Substitutions in a minibinder designed against EthD

The target is the bacterial ethyl tert-butyl ether degradation protein EthD.

Target sequence: MVKISILYPNSKGSRFDLSYYSQTHMPMAIDLLGTHTGFKGVSVEHGLGGATPGTEATYVAMCHYHFDAVESFMAAFTPHAAILQNDMQNYTDIEPVIQVNEVLISR

Starting binder sequence: NEEEKKMMKEFNETWDRVAVKVFNIVKKEARRLNSEGIISKREATGILIDNFFIQNAVFKILHPQFKAKLAARRRQ

Modelled complex:
């Protein structure tokens, strides 16, 4: 089981349209990727706060795709890479941090 | 401009088709090397991850260059 994390760093002056991201971009991504048998789920998050009191979240938004294997995610994503990457300009000017993870525990 | 939108759509579709072919070649080779004991499963997975990030980086460079060339042609 793997998790692909896409994290949008919170920075001054950056633009992130949470409504478009959660209501348009991510539903489209789920429809495109969710047809692959290796797709196991996704979570989409809005950052609520940082560890230091009164500070903003490190990441304004993020999502986590769950797949059974890395090659399953790559097979699901690669045919739609251009559409998904080009749609980013519709909700953000932030360069995402992307990380591929092995899930060690899930409950 | 409708002609520019059409050409960008064709670029995007061609990119994705080529990217899928490249991914399949990389996957097949990584699997072969792992099956022959030359690389570990973790190393084979790392090659697939590297391919994903390399393809994303190249797209980020080429897509705006192509779009800019189309826009410049319209001004002539």
């Amino acid at each position: 089981m793997v998790k692909i994390s896409i994290l949008y760093p919170n920075s001054k002056g950056s633009r992130f349209d949470l409504s478009y991201y959660s209501q348009t971009h991510m539903p489209m991504a789920i429809d495109l990727l969710g047809t692959h048998t290796g797709f196991k789920g996704v979570s989409v998050e809005h950052g609520l706060g940082g560890a230091t009191p009164g500070t903003e979240a490190t990441y304004v938004a993020m999502c986590h795709y769950h797949f059974d294997a890395v090659e399953s995610f790559m097979a699901a994503f690669t045919p739609h890479a251009a559409i998904l990457q080009n749609d980013m300009q519709n909700y953000t000017d932030i360069e995402p941090v992307i990380q591929v993870n092995e899930v060690l525990i899930s409950r | 401009n409708e002609e520019e939108k059409k050409m960008m759509k064709e670029f995007n579709e061609t990119w994705d088709r080529v990217a899928v072919k490249v991914f399949n070649i990389v996957k097949k080779e990584a699997r072969r090397l792992n099956s022959e004991g030359i690389i570990s499963k973790r190393e084979a997975t790392g090659i697939l991850i590297d391919n994903f990030f390399i393809q994303n980086a190249v797209f980020k460079i080429l897509h705006p260059q192509f779009k800019a060339k189309l826009a410049a042609r319209r001004r002539q």

All structures and binding effects described here are predicted by computation and have not been measured in a laboratory.

Round 1 makes the substitution N51L in the binder's second helix, where Asn51 has no stable contact with the target. The variant is predicted to bind much more tightly and becomes the parent, the design on which further substitutions are made and judged. Leu51 packs against the target's Met74, and the binder's Phe52 now reaches the target's Ile98. Replacing a polar amide with a hydrocarbon side chain probably extends the nonpolar interface around the methionine.

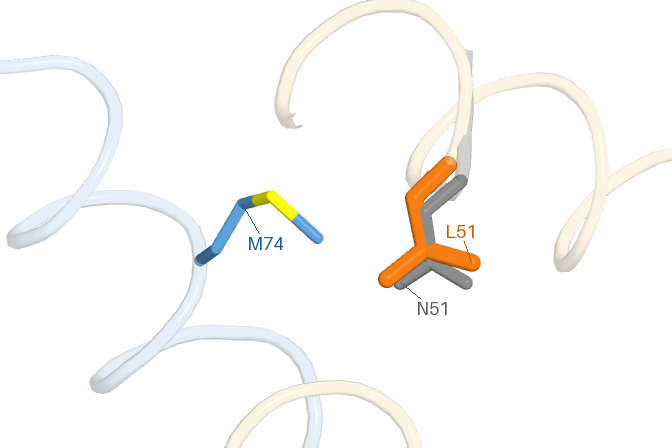
N51L is shown with the target's Met74, with the old side chain in gray, the new one in orange and target residues in blue. Only one of the repeated predictions is pictured each time, with dashes for its possible hydrogen bonds; the text follows the consensus of the predictions, so the two can differ.

Round 2 tests N12L+F23Y+N24L in the first helix. Asn12 touches the target's Ala82 and hydrogen-bonds to its Asn86, Phe23 lies against the target's Met74 and Ala75, and Asn24 has no regular partner. This combination comes out far behind in the prediction, with no reliable binding arrangement. A tyrosine hydroxyl may be awkward beside those nonpolar residues, but the responsible substitution cannot be identified.

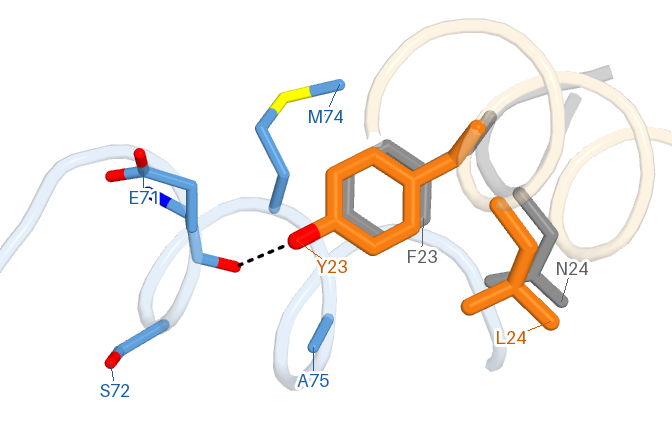
F23Y and N24L are shown with the target's Glu71, Ser72, Met74 and Ala75.

Round 3 combines N12I+R31S+Q55H. Besides Asn12, it replaces Arg31, which forms a salt bridge with the target's Glu71, and Gln55, which grazes the target's Thr78. Predicted binding is essentially unchanged, and the parent is kept. Ile12 contacts the target's Ala82, Ile83 and Asn86, while the binder's Trp15 and Asp16 gain contacts nearby. Ser31 and His55 have no stable partners, and the binder's Lys27 leaves Glu71. Gains at one end of the helix may offset losses at the other.

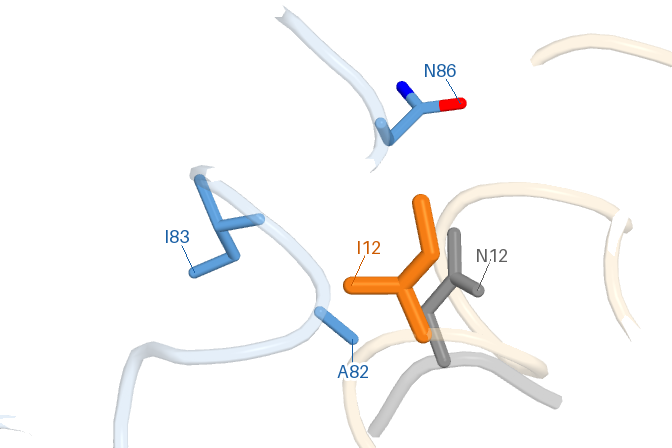
N12I is shown with the target's Ala82, Ile83 and Asn86.

In round 4, I49V+F52L+F53Y alters the binder's central nonpolar cluster. On the target, Ile49 touches Val70 and Val100, Phe52 touches Phe73, Met74, Phe77 and Ile98, and Phe53 touches Ile98 and Val100. The variant is predicted to bind more weakly. Val49 keeps the same partners, but Leu52 loses Ile98 and Tyr53 loses Val100. A new salt bridge from the binder's Arg42 to the target's Glu102 apparently fails to compensate for looser packing.

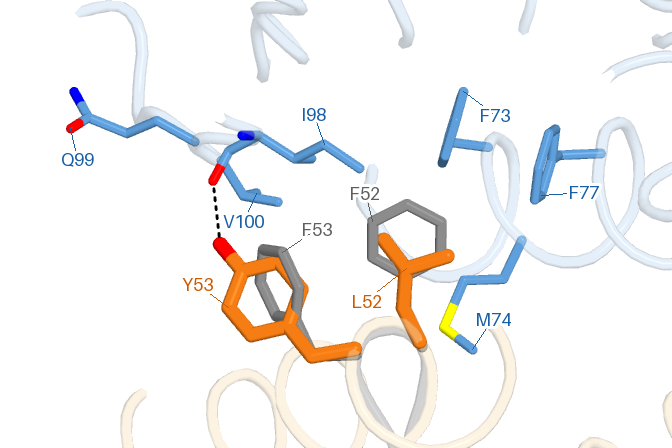
F52L and F53Y are shown with the target's Phe73, Met74, Phe77, Ile98, Gln99 and Val100.

Round 5 introduces V20Q at a first-helix position resting on the target's Thr78 and Pro79. The prediction puts it behind the parent. Gln20 touches the same residues, so lost contacts do not explain the result. A compact nonpolar side chain may suit the proline ring and threonine methyl group better than a flexible polar one.

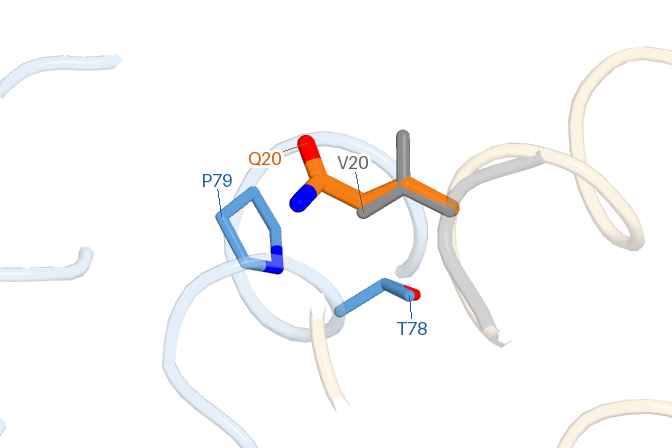
V20Q is shown with the target's Thr78 and Pro79.

Round 6 shortens an acidic side chain with E13D. The binder's Glu13 makes no lasting contact with the target. The variant comes out level in the prediction and is not carried forward. Asp13 also lacks a partner, consistent with a conservative change outside the interface.

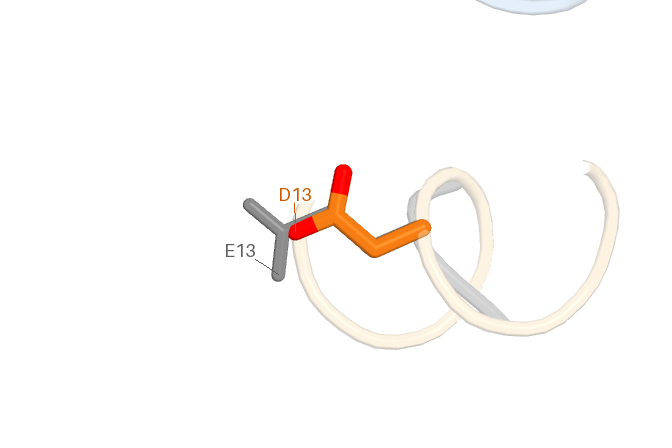
E13D is shown with no target residue close enough to be drawn.

In round 7, F53W enlarges the binder's ring that lies against the target's Ile98 and Val100. Binding is predicted to be much weaker. Trp53 retains only Ile98. Elsewhere, the binder's Asp16 gains the target's Ala81, but Asn12 loses its hydrogen bond to the target's Asn86, His63 stops packing on that residue, and Lys27 leaves the target's Glu71. These scattered changes suggest that the larger ring shifts the whole binder. Tyrosine also lost Val100, so phenylalanine seems the best fit of those tried.

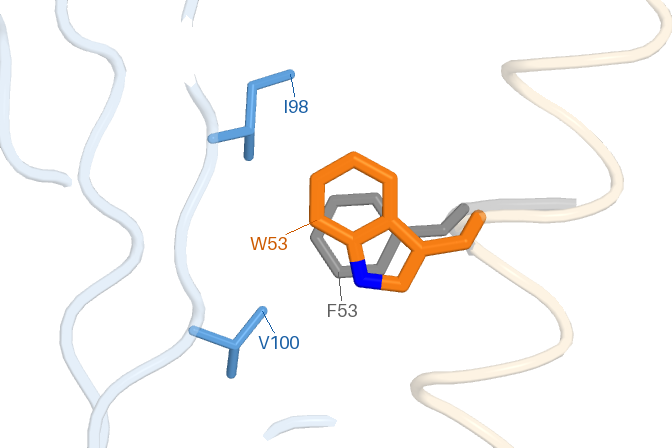
F53W is shown with the target's Ile98 and Val100.

Round 8 applies N56A to a second-helix residue that only brushes the target's Phe77, Gln85 and Ile98. The prediction barely moves, and the parent stays. Ala56 keeps a faint contact with Gln85, and the binder's Phe52 loses Ile98. The asparagine amide appears to contribute little.

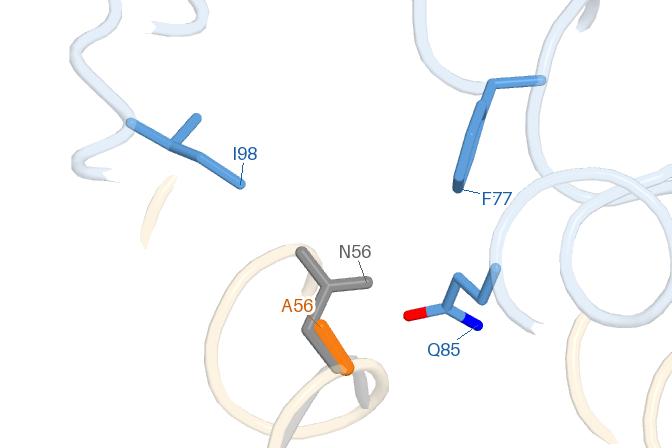
N56A is shown with the target's Phe77, Gln85 and Ile98.

Round 9 tests F59R+K60R+H63Y farther along the second helix. Phe59 lies on the target's Ala82 and Gln85, Lys60 forms a salt bridge with its Glu95, and His63 both packs against and hydrogen-bonds to its Asn86. The variant comes out behind in the prediction. Arg59 adds the target's Ala81, Arg60 preserves the salt bridge, and the binder's Asn56 gains a hydrogen bond to Gln85, but Tyr63 only packs against Asn86. The lost hydrogen bond or the charge placed beside two alanines could account for the decline.

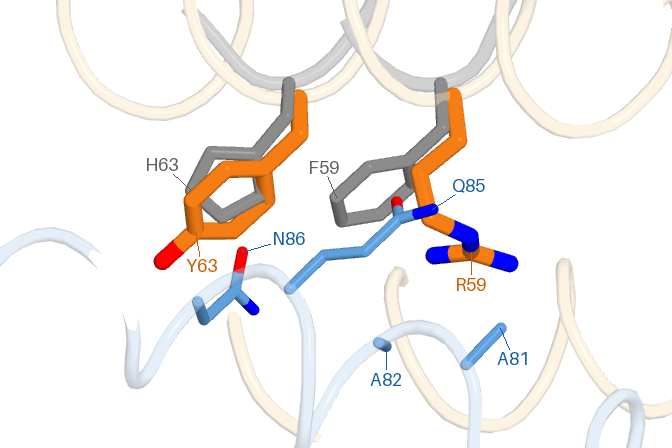
F59R and H63Y are shown with the target's Ala81, Ala82, Gln85 and Asn86.

Round 10 makes A19N in the first helix, where Ala19 just reaches the target's Thr78. Predicted binding is about the same, so the substitution is not kept. Asn19 remains marginal to the interface, which probably explains the tolerance. New contacts from the binder's Asp16 and Asn56 to the target's Ala81 and Gln85, respectively, bring no evident benefit.

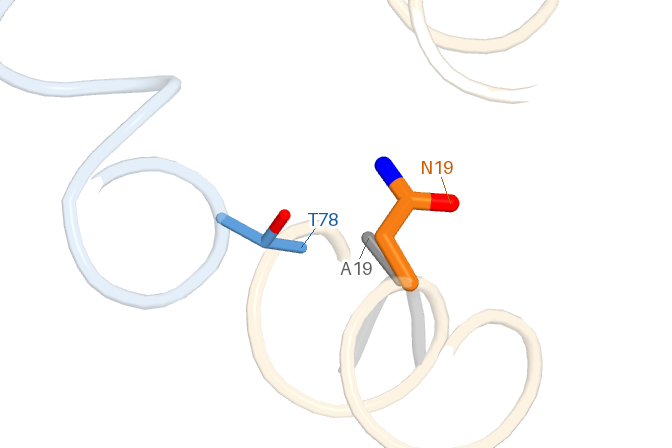
A19N is shown with the target's Thr78.

Round 11 combines D16G+F52Y+H63R. Asp16 touches the target's Pro79 and Ala82 and hydrogen-bonds to the Ala82 backbone, Phe52 occupies the nonpolar patch around the target's Phe77, and His63 engages the target's Asn86. The variant ties with the parent in the prediction and is set aside. Gly16 only skims the target's Thr78 and Pro79. However, Tyr52 keeps the old partners and adds the target's Val100, Arg63 hydrogen-bonds to its Asn86 and Gln89, and the binder's Asn56 bonds to its Gln85. These gains may balance the loss of the aspartate.

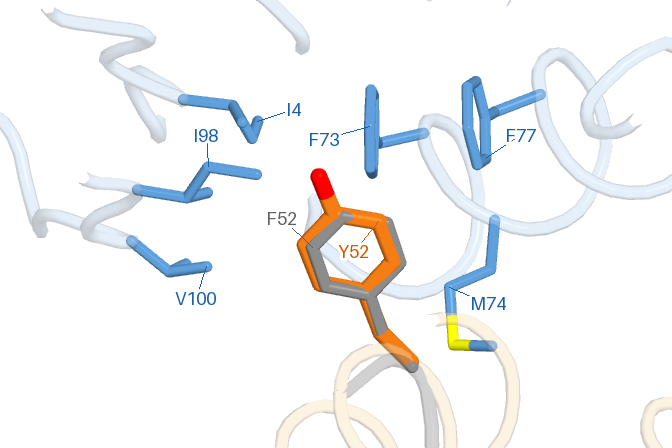
F52Y is shown with the target's Ile4, Phe73, Met74, Phe77, Ile98 and Val100.

In round 12, L51H+F52Q+F59N replaces Leu51 on the target's Met74, Phe52 in the adjoining patch, and Phe59 on the target's Ala82 and Gln85. The variant is predicted to bind far more weakly, and its position on the target is uncertain. Making these side chains polar together probably removes much of the hydrophobic burial that holds the second helix in place.

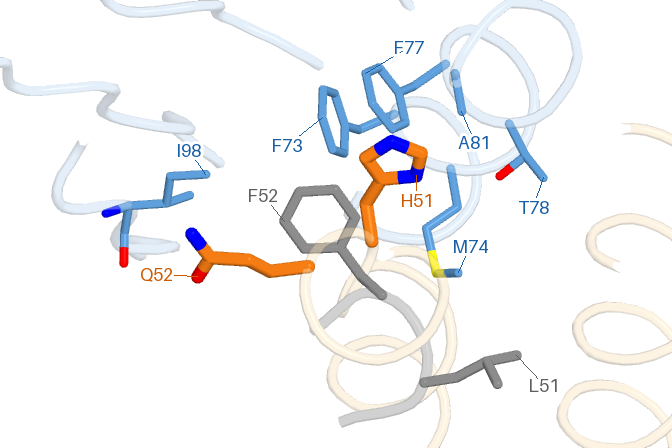
F52Q and L51H, superimposed on the parent's pose, are shown with the target's Phe73, Met74, Phe77, Thr78, Ala81 and Ile98.

Round 13 tests V20P+K27A+L48V. Val20 sits on the target's Thr78 and Pro79, while Lys27 and Leu48 both lie against its Glu71. This design falls far behind in the prediction and yields no dependable model of the complex. Proline lacks the backbone NH needed for helical hydrogen bonding and may distort the first helix, while the shorter side chains may no longer reach Glu71. These effects cannot be separated.

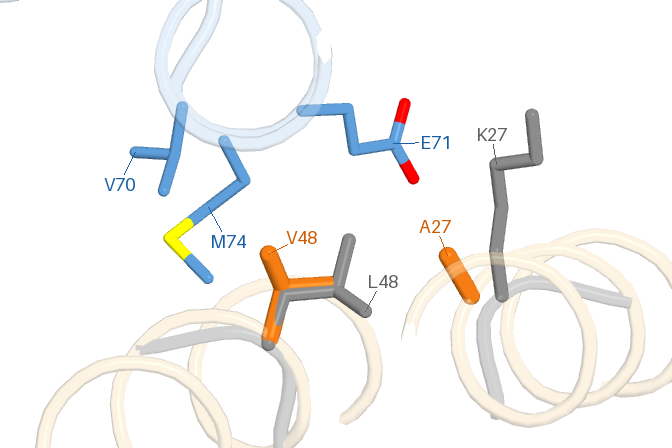
L48V and K27A are shown with the target's Val70, Glu71 and Met74.

Round 14 brings together N12L+E13D+K69Y. Asn12 contacts the target's Ala82 and Asn86, whereas Glu13 and Lys69 have no stable partners. The variant comes out ahead in the prediction and becomes the new parent. Leu12 gives up the hydrogen bond but packs against the target's Ala82, Ile83 and Asn86. Asp13 brushes Ile83, and Tyr69 stays clear of the target. The binder's Trp15 now meets Ala82, and Asp16 packs against the target's Ala81 and hydrogen-bonds to its backbone.

Closer seating of the first helix is a plausible cause, since similar contacts in round 3 seemed to offset losses elsewhere. N12L is not tested alone, however, and E13D by itself was neutral. The presence of N12L here also suggests that F23Y or N24L drove the decline in round 2.

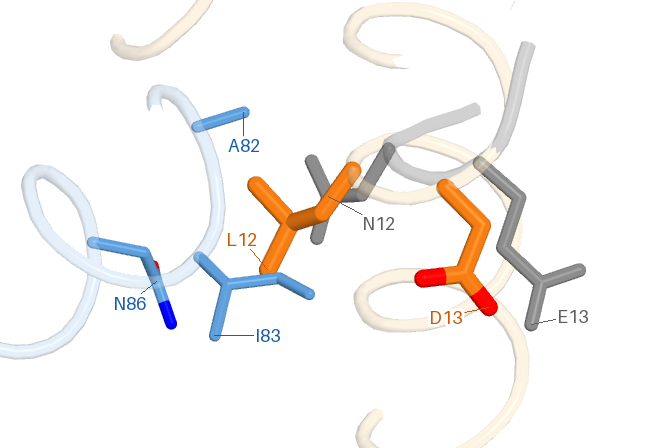
N12L and E13D are shown with the target's Ala82, Ile83 and Asn86.

Round 15 applies D13Y+D16F+F52Y. In the new parent, Asp13 grazes the target's Ile83, and Asp16 lies along its Pro79 to Ala82, hydrogen-bonding to the backbone of Ala81 and Ala82. Phe52 covers the nonpolar patch, now including the target's Val100. Much weaker binding is predicted, with no trustworthy placement of the binder. Because Tyr52 was accommodated in round 11, the new rings in the first helix are the likelier cause. Phe16 cannot make the aspartate's hydrogen bonds and, unlike glycine, may also crowd the target's backbone.

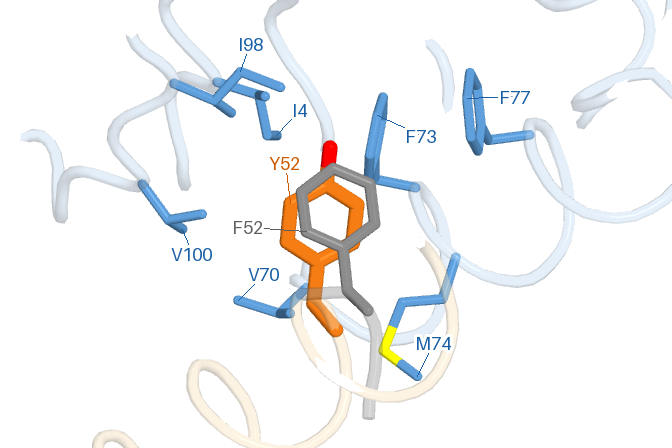
F52Y is shown with the target's Ile4, Val70, Phe73, Met74, Phe77, Ile98 and Val100.

Round 16 makes R31Y, replacing the binder's arginine that pairs with the target's Glu71. The prediction shows no clear difference, and the parent is retained. Tyr31 packs against Glu71 and hydrogen-bonds to it, which appears to make up for the salt bridge.

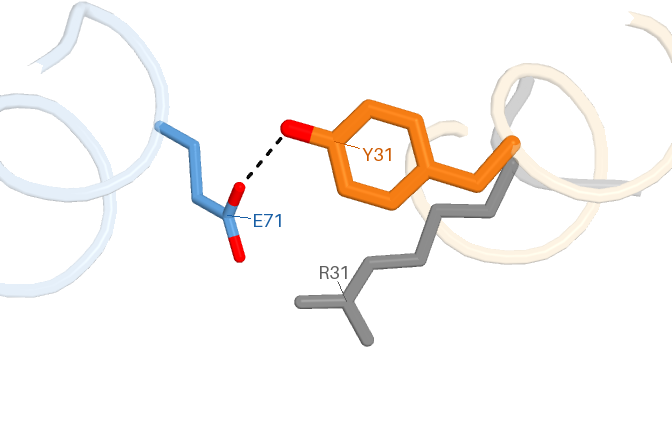
R31Y is shown with the target's Glu71.

The best design overall is that of round 14, carrying N12L+E13D+N51L+K69Y. It is predicted to bind much more tightly than the starting design, with a confidently modelled interface.

Final binder sequence: NEEEKKMMKEFLDTWDRVAVKVFNIVKKEARRLNSEGIISKREATGILIDLFFIQNAVFKILHPQFKAYLAARRRQ

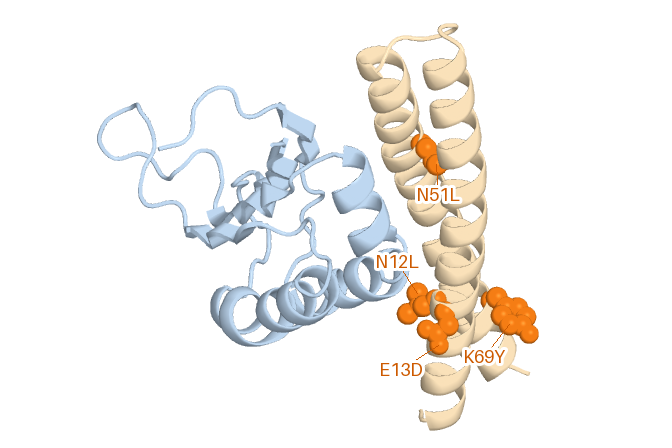
The final complex is shown with the target in pale blue, the binder in pale orange and side chains that differ from the start as orange spheres.

The predictions favor a binder that covers the target's Val70, Phe73, Met74, Phe77, Ile98 and Val100 with well-fitted nonpolar side chains. Leucine at binder position 51 gives the clearest single gain, alongside Ile49, an aromatic ring at 52 and phenylalanine at 53. The binder's Phe23, Val20 and Phe59 extend this surface across the target's Ala75, Thr78, Pro79 and Ala82. Near the target's Ala81 to Ile83, the favored arrangement has leucine at binder position 12 and aspartate at 16 bonding to the target's backbone.

At the edges, the best design places hydrogen-bonding or charged partners at binder position 31 for the target's Glu71, 60 for Glu95, 63 for Asn86 and 67 for Gln89. Binder positions 13, 19 and 56 tolerate the small changes tried. The predictions argue against tryptophan at 53 and glutamine at 20. Less certainly, because these changes come in groups, they also disfavor polar replacements at 51, 52 and 59, proline within the first helix, and bulky rings at 13 and 16.